A single valine stands out on the target, a response regulator receiver domain-containing protein from Actinomycetota. It sits on a helix, and side chains from both the first and second helices of a 94-residue minibinder gather around it.

Target: MTEDEEPLRIVVADDHPVYRDGLALLLGSVPGLEVVGTAADGAAAVEVVREHLPDVVVMDVQMPVLDGIEATRRIAAEAPSVGVVVLTMSEDDGTVFAAVRAGARGYLLKGADQEEVVRAITTVASGGGCSVPRWPGGSRSSSPWAPPARRRRSRS

Starting binder: SYSKEELEEKQEKLYKLFKEQKEIYFERDKAEDINWLVAFILALGLPLGPEIGKKEAKKALEKIKDNPKYEEAKKNLEKLIKKLEKKIKELEAQ

This is the structural model for those sequences.
């Protein structure tokens, strides 16, 4: 496309207004992406997804903790064509595992830079999965699909 | 994507929102809230550039540096500042 390609249509869901609006501004500034809606909680995210039928929703897990995962589950069931990329501050493998089981197709730490976030969105929109980028200022860690620490931290 | 005028308006609104949330979180004086402020500074620095992010990170660090309640946030701000300084130097070398 020379002047207008059909952009990937994105919804951003996060209950922290600075992060939500900052991420929406970042993504809306990227050629080929369009933020068609935002939501401040999981229930609103489901409704905005129904209204806009985006290609990808970027979903904060920490809305209070379980709302983002439950929203992901409902979107995966109701609108399976919509890819869900979860964002989290947590390095907790249990949270990552729960998001994957709920139907998330991608996972990112909130410390990801613009290139990493854009790559995750475009990969999920094309039907692929994407590994978690690094927290800024942190060490380079393994893939978010590294074996869950649950077995070592739980009763078994 | 946004026009130049749309981008500037949204950037101004975002920075204003950040300043309001920062004041609220410091008034609450809870370590959990200050850790979230680190994420807000990152979110601000992505669309507004690393120099603005560094400036706000240094302001936040100066405000909490002597309070052991905020040890985790202090460490995170120090790491964020180093990352932003590296990014600024990379951009200057281009």

Every structure and binding outcome here comes from computation, not experiment.

That valine is Val18. The binder's first helix lies along the target from Pro17 to Leu25, while its second also reaches target His16, Met89, Lys110 and Gly111. Each mutant is made from and compared with the reference, the best design so far, which is initially the starting binder.

## Leu14Gly

Leu14, in the binder's first helix, rests against target Val18, Asp21 and Gly22. Changed to glycine, it underperforms in silico, and the mutant has no reliable predicted pose. Glycine removes the side chain and makes helices more flexible, and either effect could be responsible.

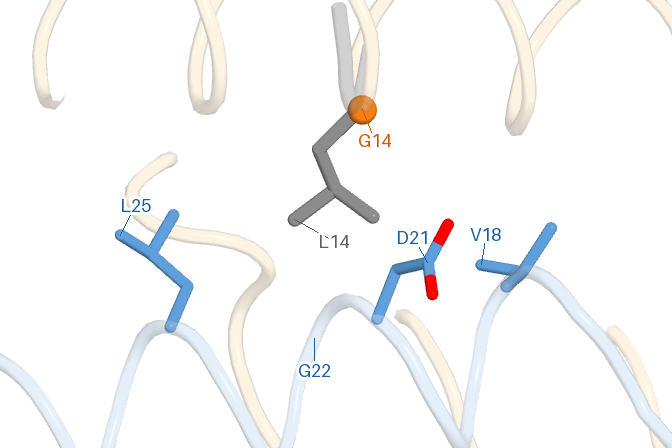
Leu14Gly beside target Val18, Asp21 and Gly22, overlaid on the reference pose, with the old side chain gray, the new residue orange and target residues blue. Throughout, dashed lines are the polar contacts of just the one model drawn; some don't hold up in repeat predictions, and the text doesn't count them.

## Phe18Ile

Binder Phe18, which leans on target Val18, becomes isoleucine. This mutant ranks worse and cannot be placed confidently on the target. Both side chains are hydrophobic, so the ring's shape or reach probably matters.

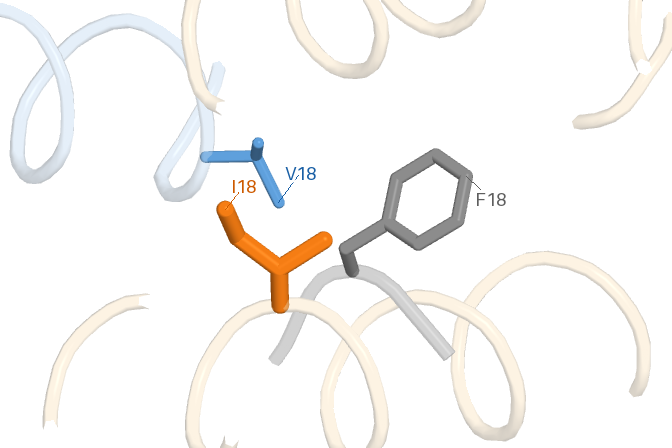
Phe18Ile next to target Val18.

## Leu14His

Histidine replaces binder Leu14 over target Val18, Asp21 and Gly22. The change underperforms in silico, leaving the binding pose uncertain. A polar, rigid ring may fit poorly on the shallow surface around the target's glycine.

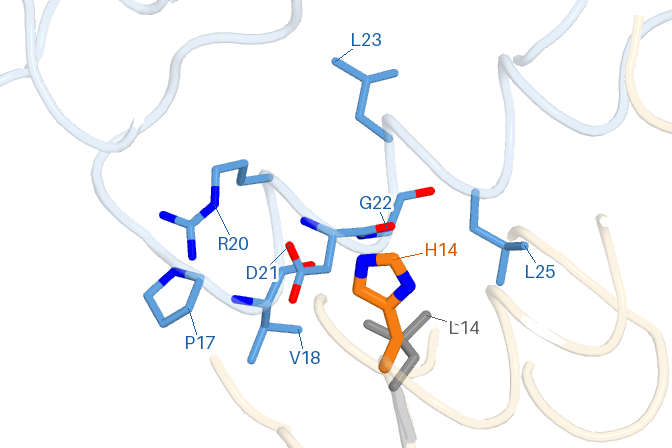
Leu14His overlaid on the reference pose, near target Val18, Asp21 and Gly22.

## Tyr2Gln

Tyr2, in the binder's opening loop, touches target Leu25 and Gly28. With glutamine there, the design ranks worse and no dependable complex emerges. The likely loss is a broad aromatic face that covers the target's leucine.

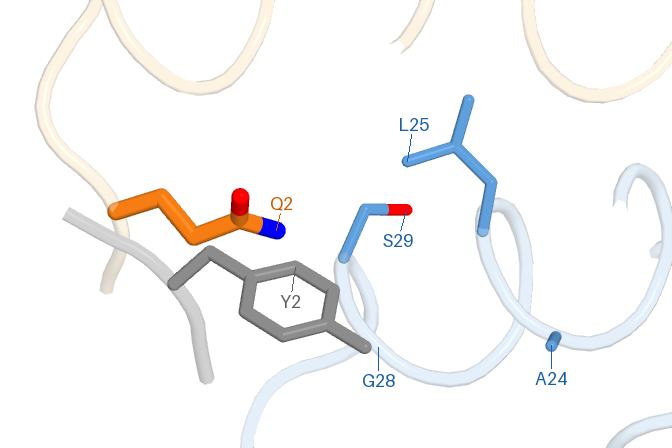
Tyr2Gln with target Ala24, Leu25, Gly28 and Ser29.

## Leu14Tyr

Here binder Leu14 gives way to tyrosine, facing target Val18, Asp21 and Gly22. The result ranks worse, with no trustworthy pose. Since glycine and histidine also fall short, the position seems to prefer a medium-sized aliphatic side chain.

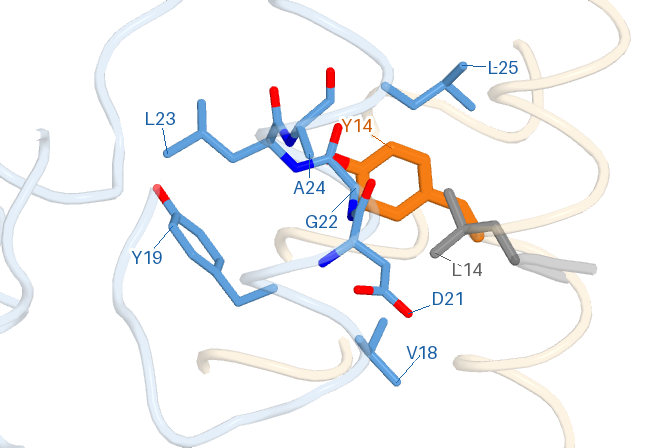
Leu14Tyr overlaid on the reference pose, near target Val18, Asp21, Gly22 and Leu25.

## Leu17Val

Binder Leu17 lies against target Pro17 and Val18. Shortening it to valine gives a mutant that underperforms in silico and has no well-defined placement. Valine may not reach those partners, and its branching close to the backbone is less comfortable in a helix.

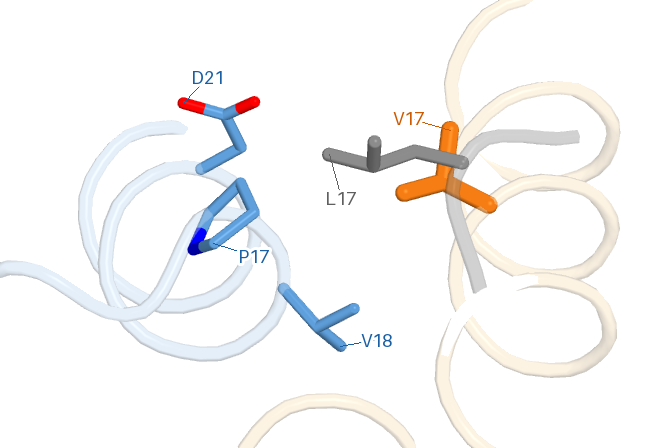
Leu17Val with target Pro17, Val18 and Asp21.

## Leu7His

Leu7, early in the binder's first helix, only grazes target Leu25 and Ser29. Histidine in its place ranks worse, and the pose becomes unreliable. Such light contacts do not explain the result. The starting binder remains the reference.

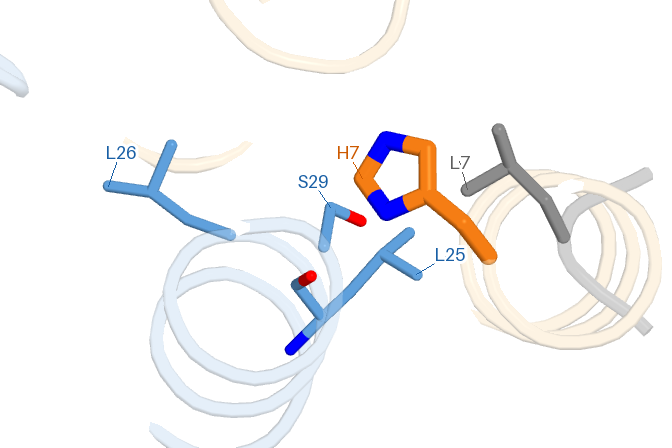
Leu7His overlaid on the reference pose, near target Leu25, Leu26 and Ser29.

## Leu42Asn

In the binder's second helix, Leu42 sits against Gly111 in a target loop. Changed to asparagine, it outperforms the reference in silico by a wide margin and is carried forward.

Asn42 keeps the Gly111 contact and adds hydrogen bonds to the backbone of target Lys110 and Ala112. Elsewhere, binder Leu46 now touches target Asp113, and Lys83, in the binder's fourth helix, hydrogen bonds to the Gly111 backbone. An amide can pair with exposed backbone groups as leucine cannot, which probably helps seat the binder against this loop.

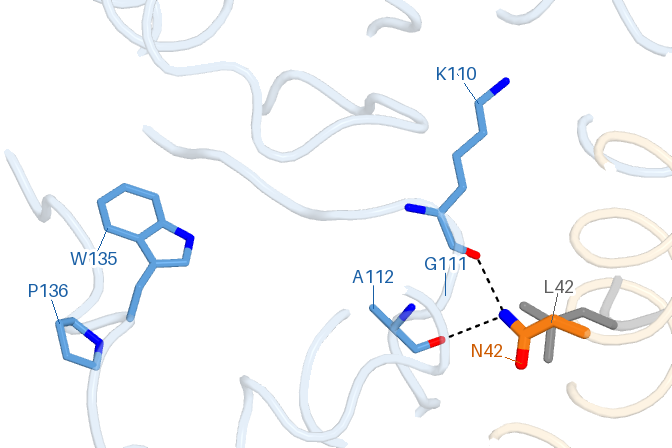
Leu42Asn beside target Lys110, Gly111 and Ala112.

## Trp36Gln

Trp36, also in the binder's second helix, spans target His16, Met89 and Lys110. The glutamine mutant ranks better and becomes the reference. Gln36 retains only the His16 contact, so the contacts alone do not account for the gain. One possibility is that a polar tip suits the surroundings of the histidine better than a largely nonpolar indole.

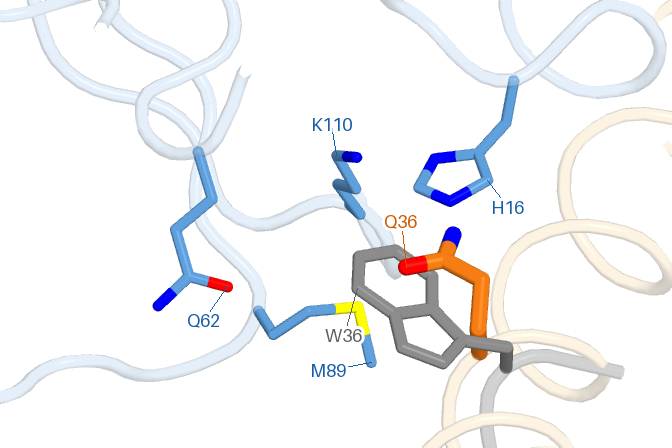
Trp36Gln with target His16, Gln62, Met89 and Lys110.

## Gln36Phe

The binder's new Gln36, resting on target His16, is changed to phenylalanine. This ranks far worse. Phe36 touches His16 and Met89, but binder Ala39 loses its contact with target Tyr19. A ring with no polar group may suit this spot poorly and shift the neighboring turn of helix.

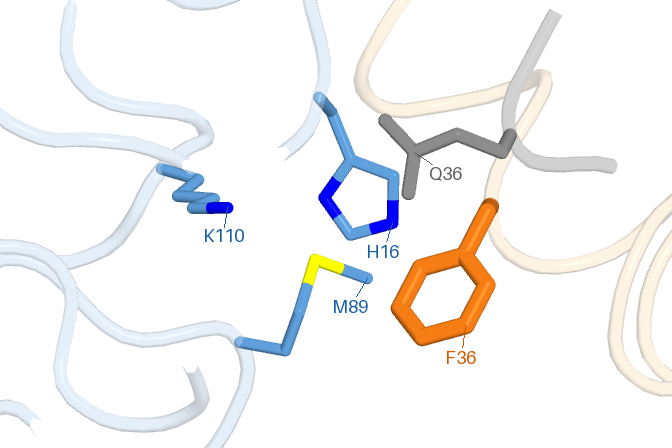
Gln36Phe with target His16, Met89 and Lys110.

## Leu46Thr

Leu46, toward the end of the binder's second helix, contacts target Leu26 and Asp113. Threonine here underperforms heavily in silico.

Thr46 keeps Leu26 and trades Asp113 for Gln114. Binder Asn42 loses its hydrogen bonds to target Lys110 and Ala112, bonding to the Gly111 backbone instead, and the reference's salt bridge between binder Lys83 and target Glu116 disappears. Leucine may act as a spacer that keeps these polar partners aligned.

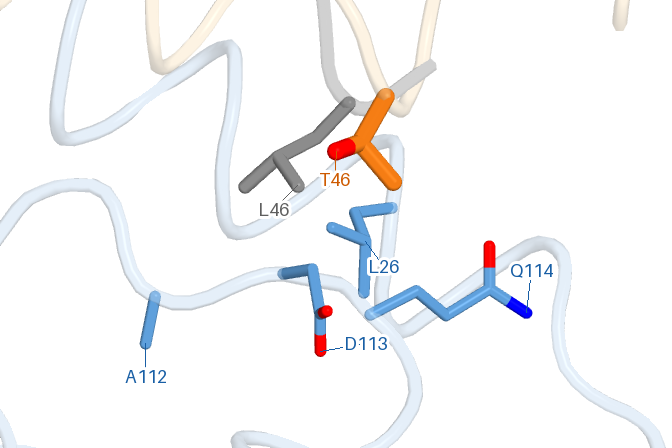
Leu46Thr with target Leu26, Ala112, Asp113 and Gln114.

## Leu46Val

Valine now takes the place of binder Leu46 against target Leu26 and Asp113. The mutant ranks far worse.

Val46 touches Leu26 and Gln114. Binder Leu14 gains contact with target Val18, and the backbone of binder Ala39 hydrogen bonds to target Tyr19, but Ala39 leaves target Lys110 and the Lys83 salt bridge breaks. Hydrophobicity alone appears insufficient, since valine shares threonine's short, branched shape and fares similarly.

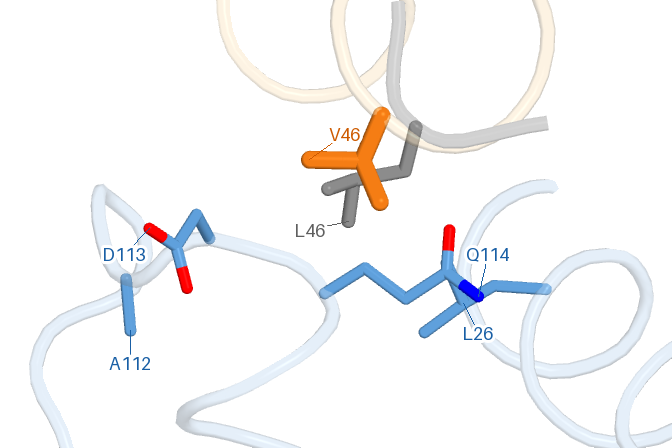
Leu46Val with target Leu26, Ala112, Asp113 and Gln114.

## Leu46Pro

This change puts proline where binder Leu46 meets target Leu26 and Asp113. In silico, it underperforms by a large margin.

Pro46 merely brushes Leu26 and the target loop. Binder Ala39 and Asn42 lose their interactions with target Lys110, and Asn42 lifts off Gly111, although binder Leu14 picks up target Val18. Proline probably combines insufficient reach with distortion of the helix. Leu46 stays.

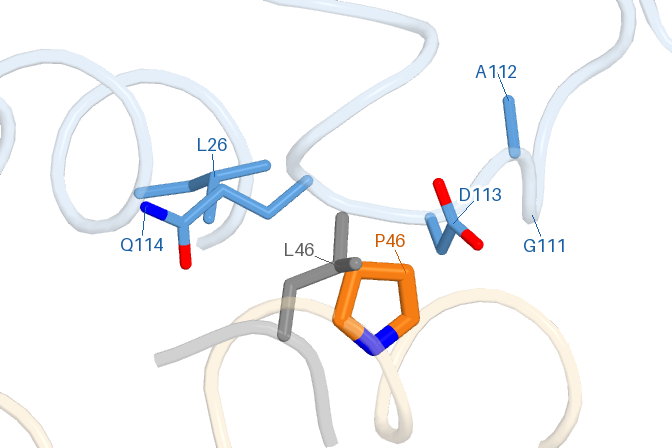
Leu46Pro with target Leu26 and Gly111 through Gln114.

## Tyr2Asn

In the current reference, binder Tyr2 covers target Leu25, Gly28 and Ser29. Swapping in asparagine makes the design rank worse. Asn2 has no lasting contact with the target, though binder Leu14 gains one with target Val18. As with glutamine, an amide seems a poor substitute for the ring.

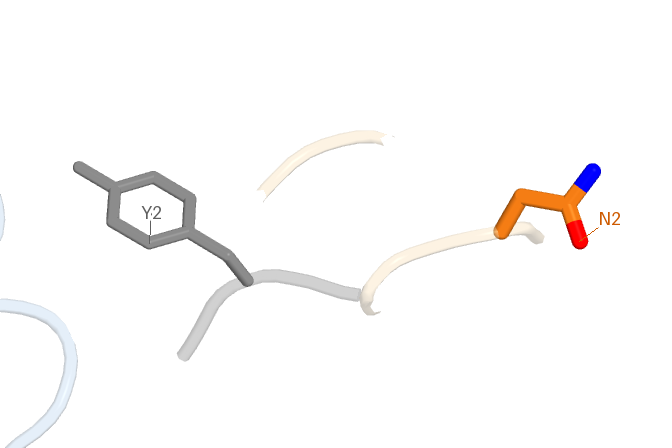
Tyr2Asn, with the reference binder overlaid on the mutant's pose and no target residue near enough to draw.

## Phe40Asp

Phe40, in the binder's second helix, presses against target His16 and Val18. The aspartate mutant outperforms the reference in silico and replaces it.

Asp40 still touches Val18 but no longer His16, which now forms a hydrogen bond with binder Gln36. Removing the ring may give glutamine and histidine room to pair, so the benefit could be indirect.

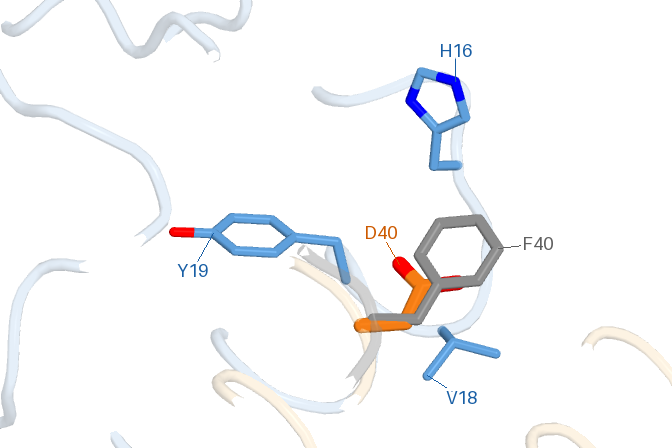
Phe40Asp with target His16, Val18 and Tyr19.

## Gln36Tyr

Binder Gln36, now both touching and hydrogen bonded to target His16, becomes tyrosine. The two designs rank about level, and the reference keeps glutamine.

Tyr36 lies against target His16 and Met89 and hydrogen bonds to Gln62, which may offset the lost bond to His16. Its hydroxyl could explain why tyrosine is tolerated where phenylalanine is not, but those two mutants also differ at binder position 40.

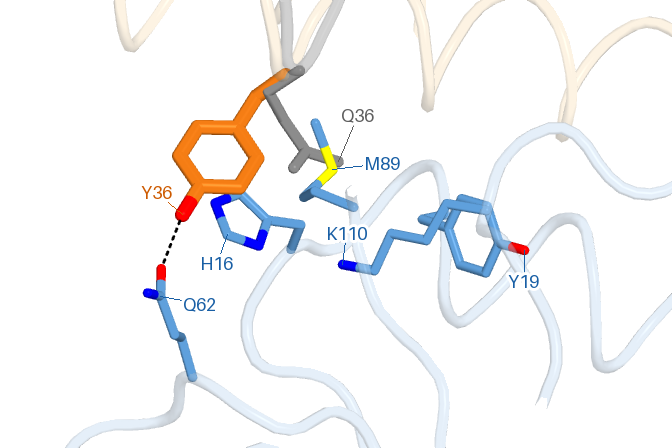
Gln36Tyr with target His16, Tyr19, Gln62, Met89 and Lys110.

## What the target wants

The best design of the series carries Trp36Gln, Phe40Asp and Leu42Asn. It ranks far better than the starting binder, and its interface is predicted with confidence.

Final binder: SYSKEELEEKQEKLYKLFKEQKEIYFERDKAEDINQLVADINALGLPLGPEIGKKEAKKALEKIKDNPKYEEAKKNLEKLIKKLEKKIKELEAQ

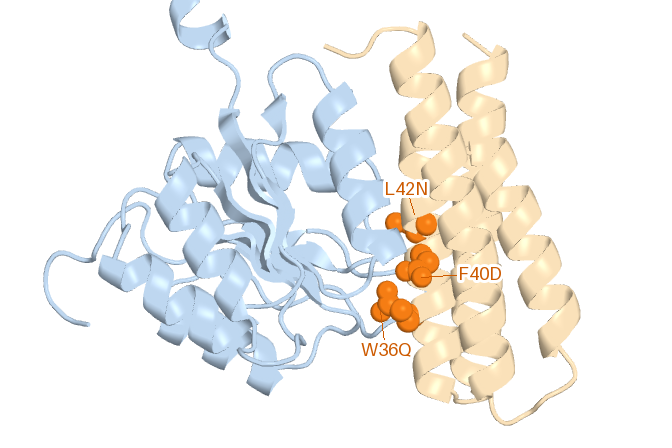
The final complex, with the target pale blue, the binder pale orange and side chains that differ from the start as orange spheres.

Along the target helix that bears Val18 and Leu25, the predictions favor hydrophobic side chains of particular shapes: leucines at binder positions 14 and 17, phenylalanine at 18 and tyrosine at 2. Leucine is also preferred to histidine at 7.

Toward the target's loops, they favor polar partners. Binder Asn42, which hydrogen bonds to the backbone of target Lys110 and Ala112, brings the largest computed gain, with binder Lys83 reaching Gly111 and Glu116 alongside it. Near target His16, binder position 36 does best with a hydrogen-bonding tip, from glutamine or tyrosine, and position 40 prefers aspartate to phenylalanine.

The predictions argue most strongly against phenylalanine at binder position 36 and against threonine, valine or proline at 46. There they favor a full-length leucine, bridging target Leu26 and the loop at Asp113.